The target is a STAS domain-containing protein from the Rhizobium/Agrobacterium group.

Target sequence: MDTPKQYYESINLPDVLSIRSASELYSKFIDEFDSNDTIVVSISESAEADLSFIQLIESARRQAKADGKTFKLSMPARGSVLKVLERAGFIESFDQEDENFWLHKEVKL

Starting minibinder sequence: MSVQLIFLYEAYEIAMEPGISDRGRRRRFEAILEGLEIIIEESKSEEDKSLAKELYRQIRYDLKNL

Structure prediction before any mutation:
């Protein structure tokens, strides 16, 4: 009998995803990574984000890879998050993994 | 150093990596400056404000030299 299939923990984020809330968000991610092998982050379409949030997510991605854990967004980036990615030049430097992670662009021929 | 400021310093290190185009690097710098301005205006920590001003000055210099 295997342990219960708790294959991931969904993190629901507040509407303010900016430098003002970064400490609280970071603590939340640290707690979740300690407890889970798969972490899915839910970002509201109306959420307001800035560069510090993008860096928080990128740091979490790197940590998950280093630990062999799975880190995903429940929805593709949109709204304020997408705008920050565009303004900060992330999208023009995306490789295929970045496009899959941030934009859910997995459509194959 | 606060978590907010740590992430902006990390963003700066990444923006300075080779392989990023000058246009992409400029965009990242400008976004970092926006975050630093918020820390400078709103942080309750004088140490964080001072460190944010220091990075702000460094990025303004880097922008002039792109």

All structures and binding effects described here come from computation, and none has been measured.

Round 1 changes E to L at position 10, in the binder's first helix. When introduced into this binder, the replacement is predicted to impair binding. It trades a negative charge for a branched hydrocarbon of similar size. Neither the starting design nor the variant settles into a reliable position on the target, so there are no contacts to explain the result. The starting design remains the running best.

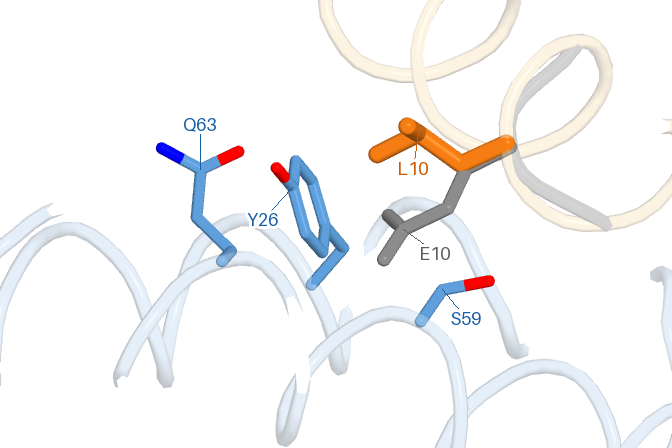
E to L at position 10 near target Y26, S59 and Q63, with the old binder laid onto the new pose, the old side chain in gray, the new one in orange and target residues in blue. Each close-up shows one of several predicted models, with close polar atoms joined by dashes; the description keeps to bonds found in a majority of the models.

Round 2 pairs I to Y at position 32 with E to D at position 34, both in the second helix. Per the predictions, the pair appears to compromise binding. One replacement adds an aromatic ring, and the other shortens an acidic side chain. The binder's placement stays uncertain, and the two effects cannot be separated. Neither replacement is kept.

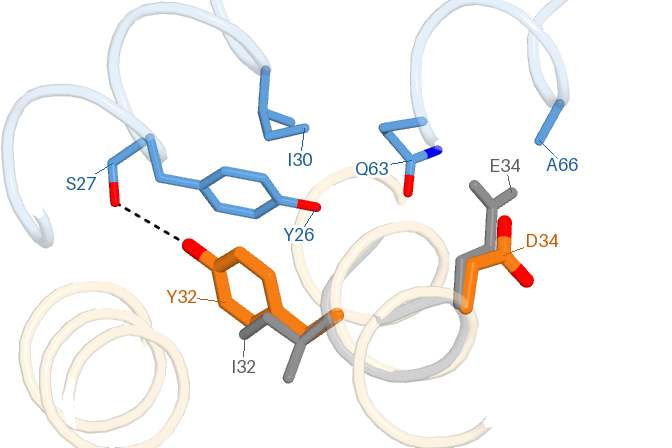
I to Y at position 32 and E to D at position 34 with target Y26, S27, I30, Q63 and A66, the old binder laid onto the new pose.

Round 3 stays in the second helix. Introduce R to L at position 27 with I to K at position 32, and what you get is a decline in predicted binding. In effect, a positive charge and a hydrophobic side chain trade places. No trustworthy complex shows which half matters, and the running best is unchanged.

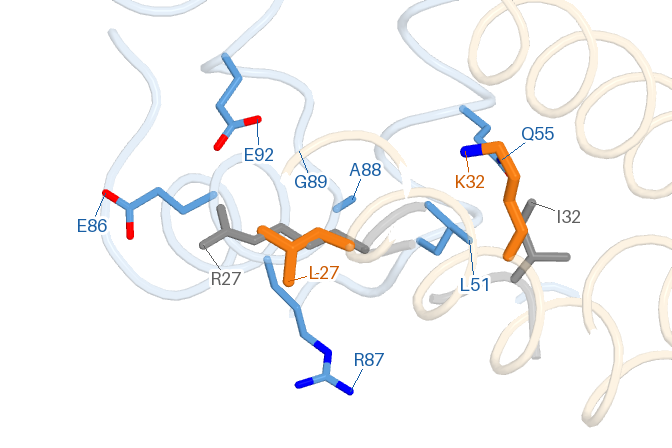
R to L at position 27 and I to K at position 32, shown with target L51, Q55, R87, A88 and E92.

In round 4, E to M at position 34 is predicted to weaken binding to the target. Methionine keeps a long, flexible side chain but gives up the charge. With the docking still unresolved, the loss cannot be tied to a particular contact, and the binder keeps E34.

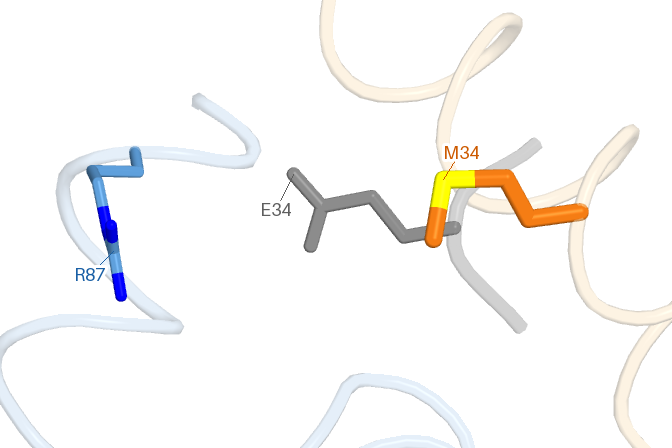
E to M at position 34, shown with target R87.

Round 5 combines F to N at position 7 with I to F at position 32, and in the models this appears to compromise binding. The first helix loses an aromatic ring for a small polar group, while the second gains a ring. Asparagine is also a relatively poor helix former, but without a dependable structure the cause stays open. Both replacements are dropped.

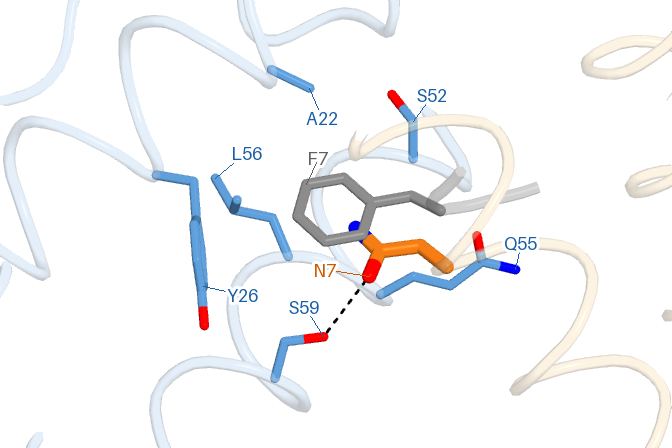
F to N at position 7, shown with target A22, Y26, S52, Q55, L56 and S59.

For round 6, introduce R to I at position 28 and the computed result is a decline in binding. A long, charged hydrogen-bond donor in the second helix becomes a short, branched hydrophobic group. The models place neither version with confidence, so the starting design stands without a structural explanation.

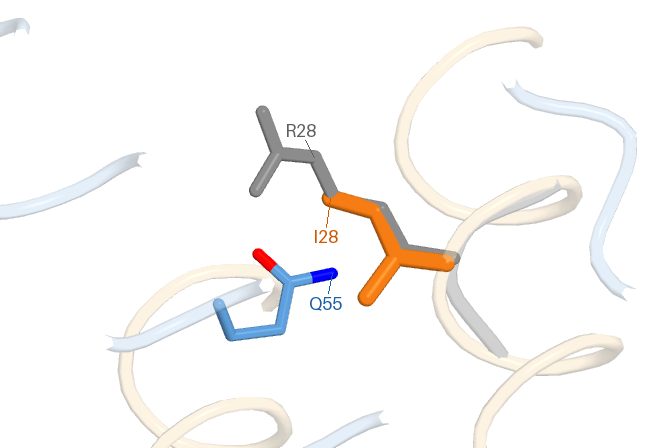
R to I at position 28 beside target Q55, with the old binder laid onto the new pose.

Round 7 tries E to L at position 34, which is predicted to impair binding when introduced into this binder. Leucine suits a helix well, yet like methionine it removes the acid and fares worse than glutamate. Again no reliable interface emerges, and the replacement is discarded.

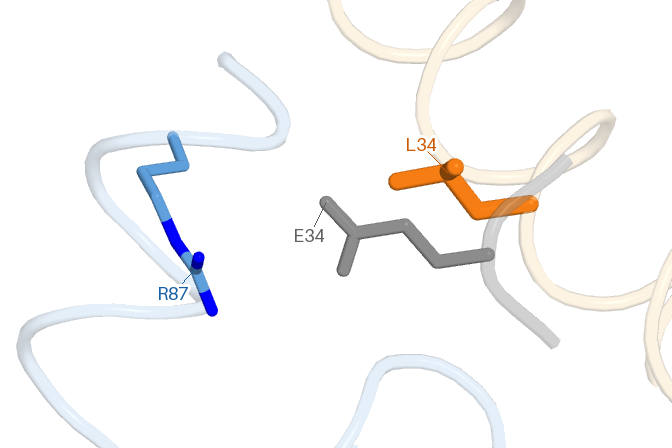
E to L at position 34, shown with target R87.

In round 8, R to Y at position 28 appears to reduce predicted binding. Tyrosine offers a flat ring and a hydroxyl that can hydrogen-bond, but it lacks arginine's charge and flexibility. The binding arrangement is too uncertain to say which difference counts. R28 stays.

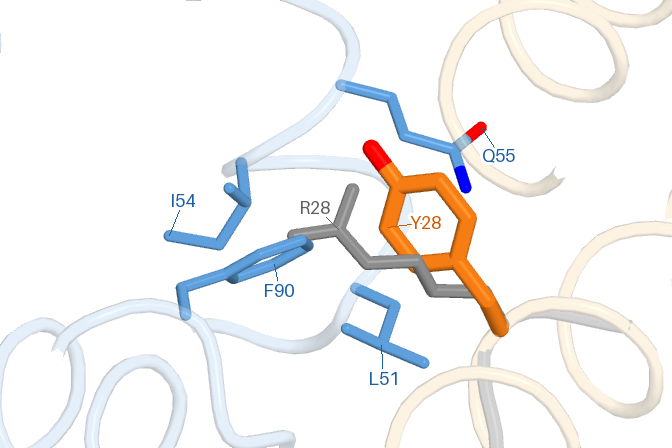
R to Y at position 28 with target L51, I54, Q55 and F90, the old binder laid onto the new pose.

Round 9 introduces E to W at position 34, and what follows is a decline in modelled binding. Flexible, branched and aromatic hydrophobic side chains have now each done worse than glutamate here. That suggests the acid is useful, although no credible complex supports the inference at this stage. The running best does not change.

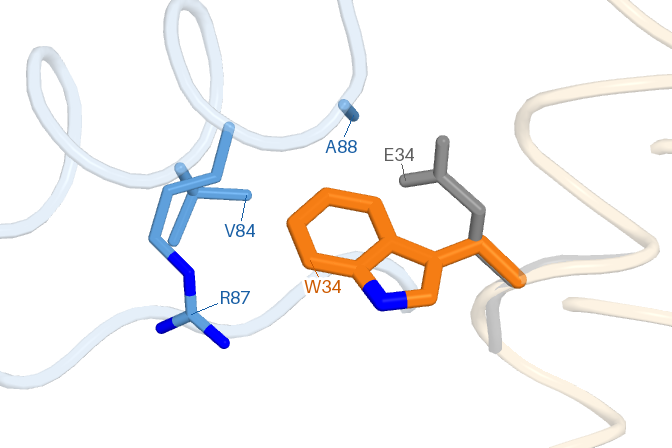
E to W at position 34 with target V84, R87 and A88, the old binder laid onto the new pose.

Round 10 makes E to D at position 10 and R to K at position 28. Together they are expected to impair binding to the target. Both preserve charge while altering reach and hydrogen-bonding geometry, so charge alone may be insufficient at one or both positions. The binder still has no well-defined placement, and the pair is set aside.

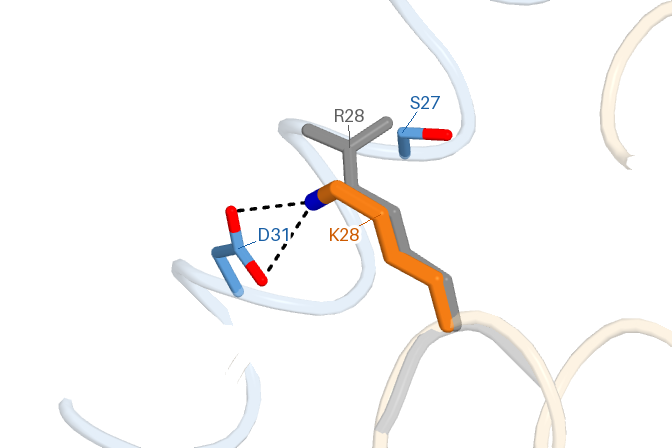
R to K at position 28 with target S27 and D31, the old binder laid onto the new pose.

Round 11 brings back E to L at position 10, now with A to L at position 11. By the calculations, this appears to compromise binding. The neighboring leucines make the first helix more hydrophobic without yielding a convincing complex. Since L10 is unfavorable on its own, the result says little about L11. Neither is carried forward.

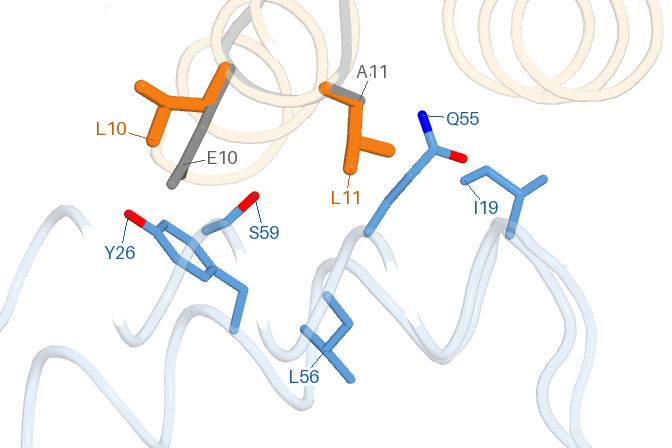
E to L at position 10 and A to L at position 11 with target I19, Y26, Q55, L56 and S59, the old binder laid onto the new pose.

In round 12, introduce A to N at position 11 with R to A at position 27, and there is essentially no shift in predicted binding. The first helix gains a polar amide and the second loses a charge. A tie between two uncertainly placed designs is weak evidence that either position is tolerant, and opposing effects could also cancel. The starting design remains the running best.

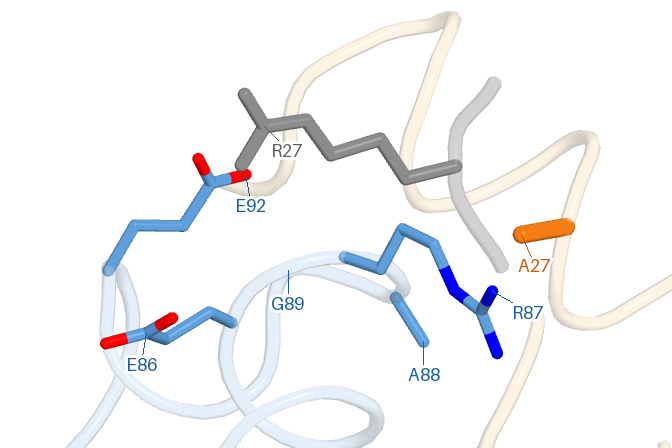
R to A at position 27, shown with target E86, R87, A88, G89 and E92.

Round 13 changes G to P at position 24, near the start of the second helix. When introduced into this binder, the replacement is predicted to improve binding. With glycine there is no reliable pose, whereas with proline the binder takes a defined position and P24 rests against target G89 and E92. Proline is often well accommodated in the first turn of a helix, where it restricts the backbone, and its ring supplies a nonpolar surface that glycine lacks. Either property could account for the gain. This design becomes the running best.

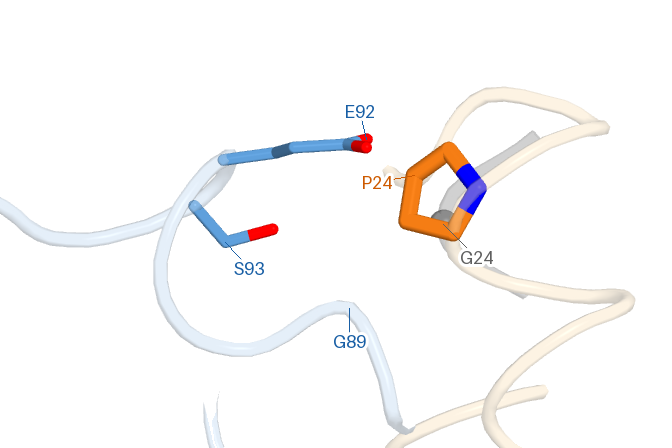
G to P at position 24, shown with target G89, E92 and S93.

In round 14, R to F at position 28 appears to compromise predicted binding severely. In the running best, binder R28 lies against target L51 and F90 and hydrogen-bonds to the backbone of target A88. With phenylalanine, the whole binder loses its defined placement. A ring might seem suited to those hydrophobic neighbors, but it cannot supply a side-chain hydrogen bond. The site probably needs arginine's combination of a long aliphatic stem and a polar tip, which would also fit the earlier losses with isoleucine and tyrosine. R28 is retained.

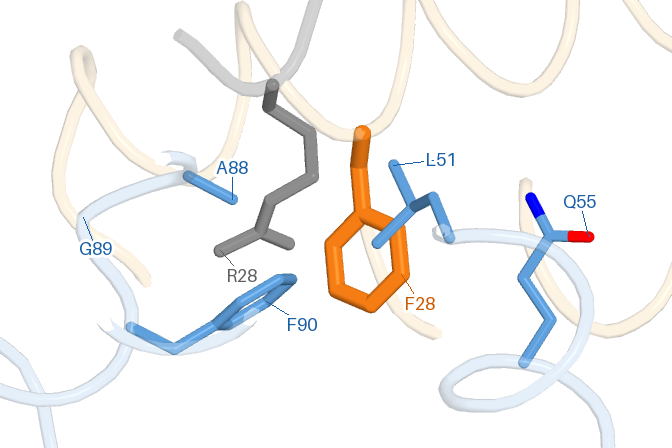
R to F at position 28, shown with target L51, Q55, A88, G89 and F90.

Round 15 introduces R to E at position 28 with G to R at position 35, and the result is a decline in computed binding. Beforehand, binder R28 engages target L51, F90 and A88, while G35 only grazes target I19. Afterward, no dependable complex remains. Glutamate cannot donate a hydrogen bond to a backbone carbonyl as arginine can, and the new arginine brings bulk and charge close to a hydrophobic residue. Either or both could be responsible, and the running best is unchanged.

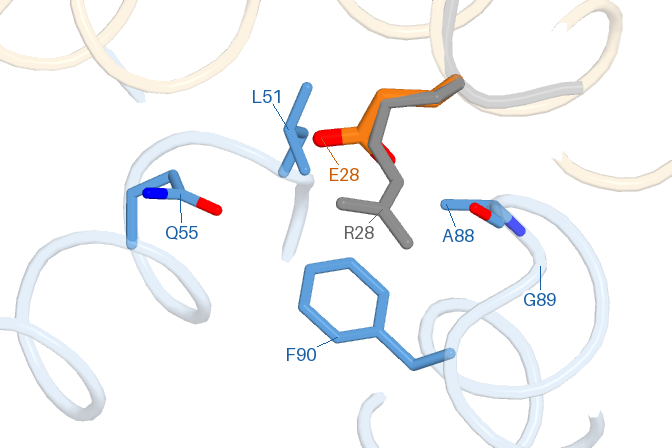
R to E at position 28 with target L51, Q55, A88, G89 and F90, the variant laid onto the earlier design's pose.

In round 16, E to M at position 10 is predicted to have little or no effect on binding. Binder E10 hydrogen-bonds to target S59 and forms a salt bridge with target R62, while M10 gives these up and leans on target Q55. Other contacts shift too. Binder V3 meets target S23, F7 meets S52, and R28 gains a backbone-to-backbone hydrogen bond with A88. Meanwhile, binder L8 loses touch with target I19, and I38 with R20. The gains plausibly offset the losses, so the polar contacts of E10 look replaceable in this design, even though leucine is unfavorable in the starting one. With no advantage to methionine, E10 stays.

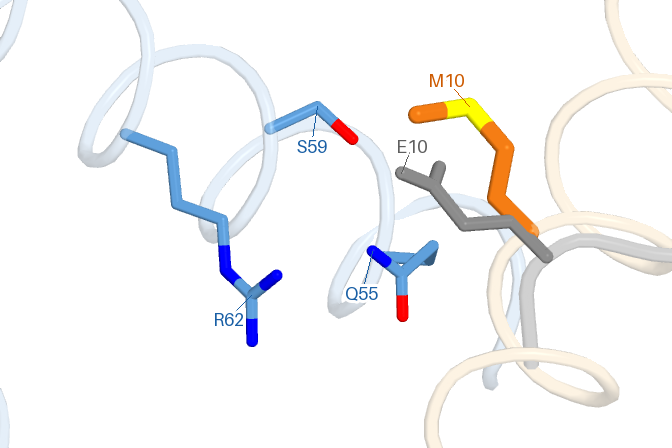
E to M at position 10, shown with target Q55, S59 and R62.

Round 17 combines I to D at position 32 with E to W at position 42. Per the models, the pair appears to compromise binding heavily. In the running best, binder I32 sits against target L51, and binder E42 lies along target R20 and forms a salt bridge with it. The variant can no longer be placed reliably. Aspartate puts a charge where a hydrophobic contact was, and tryptophan removes the arginine's charge partner. Both are plausible causes, but this round cannot apportion the loss. Neither replacement is kept.

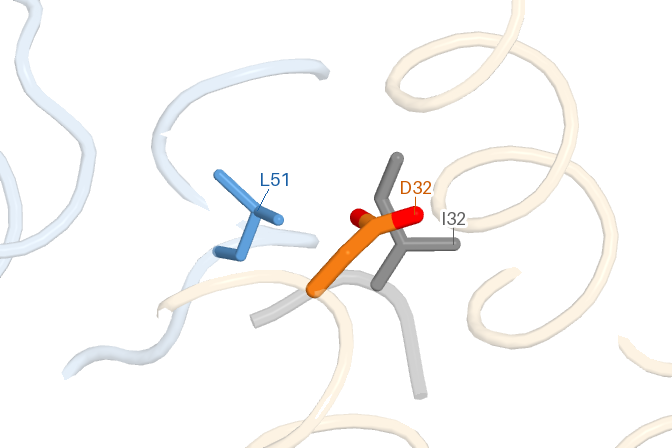
I to D at position 32, shown with target L51.

For round 18, introduce G to L at position 35 and what you get is a large improvement in predicted binding. Glycine, with no side chain, makes only marginal contact with target I19. Leucine reaches from the second helix to pack against target I19, D50, L51 and S52, and binder E10 also gains contact with target Q55. The likely explanation is that leucine fills space left empty beside the hydrophobic I19 and L51. It also favors a helix much more than glycine does, which may steady this part of the binder. As this is a lone replacement, the gain belongs to it, and the design with P24 and L35 becomes the running best.

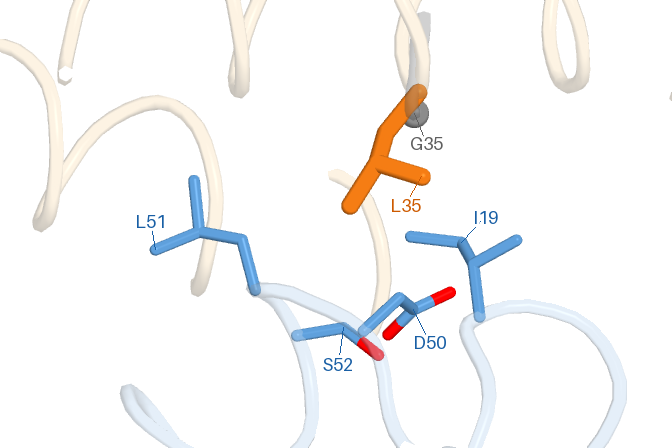
G to L at position 35, shown with target I19, D50, L51 and S52.

Round 19 makes I to M at position 14 and R to K at position 27. When introduced into this binder, the two are predicted to improve binding. In the first helix, I14 only brushes target Q55 and R62, whereas the longer M14 packs against R62. In the second helix, K27 preserves arginine's salt bridge with target E92 and its contacts with A88 and G89, but no longer touches R87. Binder F7 also loses contact with target Q55. Methionine may fit better along the target arginine, and lysine may benefit from moving away from a like charge, but neither is tested alone. Both are carried into the running best.

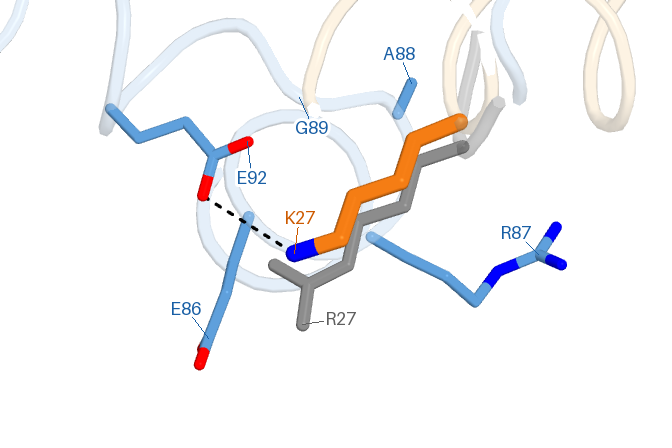
R to K at position 27, shown with target E86, R87, A88, G89 and E92.

The best design overall is the one from round 19. It differs from the start by I to M at position 14, G to P at position 24, R to K at position 27 and G to L at position 35. Its predicted binding is far better than that of the starting design, and its interface is modelled with confidence.

Final sequence: MSVQLIFLYEAYEMAMEPGISDRPRRKRFEAILELLEIIIEESKSEEDKSLAKELYRQIRYDLKNL

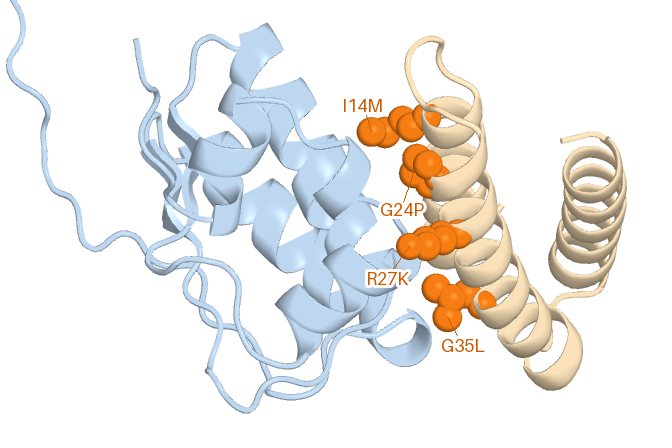
The whole final complex, with the target in pale blue, the binder in pale orange and the side chains that differ from the start as orange spheres.

Against this target, the predictions favor a binder whose second helix covers the hydrophobic surface around target I19 and L51. Leucine at binder position 35 is the best-supported choice, with A31 and I32 also meeting L51, and I38 meeting I19. At the start of that helix, they favor proline at position 24, against target G89 and E92. Position 28 prefers arginine, which in the final model packs against target F90 and hydrogen-bonds to the backbone of A88 and G89.

Around this core, the models favor complementary charges. Binder K27 pairs with target E92, while binder E17, E34 and E42 pair with target R62, R87 and R20, respectively. The pairing of E34 offers a possible reason for the earlier losses at that position, although those variants have no reliable structures. E17 is never varied, and positions 27, 32 and 42 change only alongside other replacements.

The first helix supplies a mostly nonpolar face. Binder V3, Q4, F7 and L8 together cover target I19, A22, S23, Y26 and L56, while A11 meets Q55 and M14 meets R62. These preferences rest mainly on the modelled contacts, since none is tested alone. At position 10, glutamate hydrogen-bonds to target S59, though methionine does about as well in the design where it is tried.

The predictions argue against glycine at positions 24 and 35, against aromatic or branched hydrophobic side chains in place of R28, and against hydrophobic replacements for E34. More tentatively, they disfavor putting a charge at position 32 or 35, next to target L51 and I19, and removing the acid that faces target R20.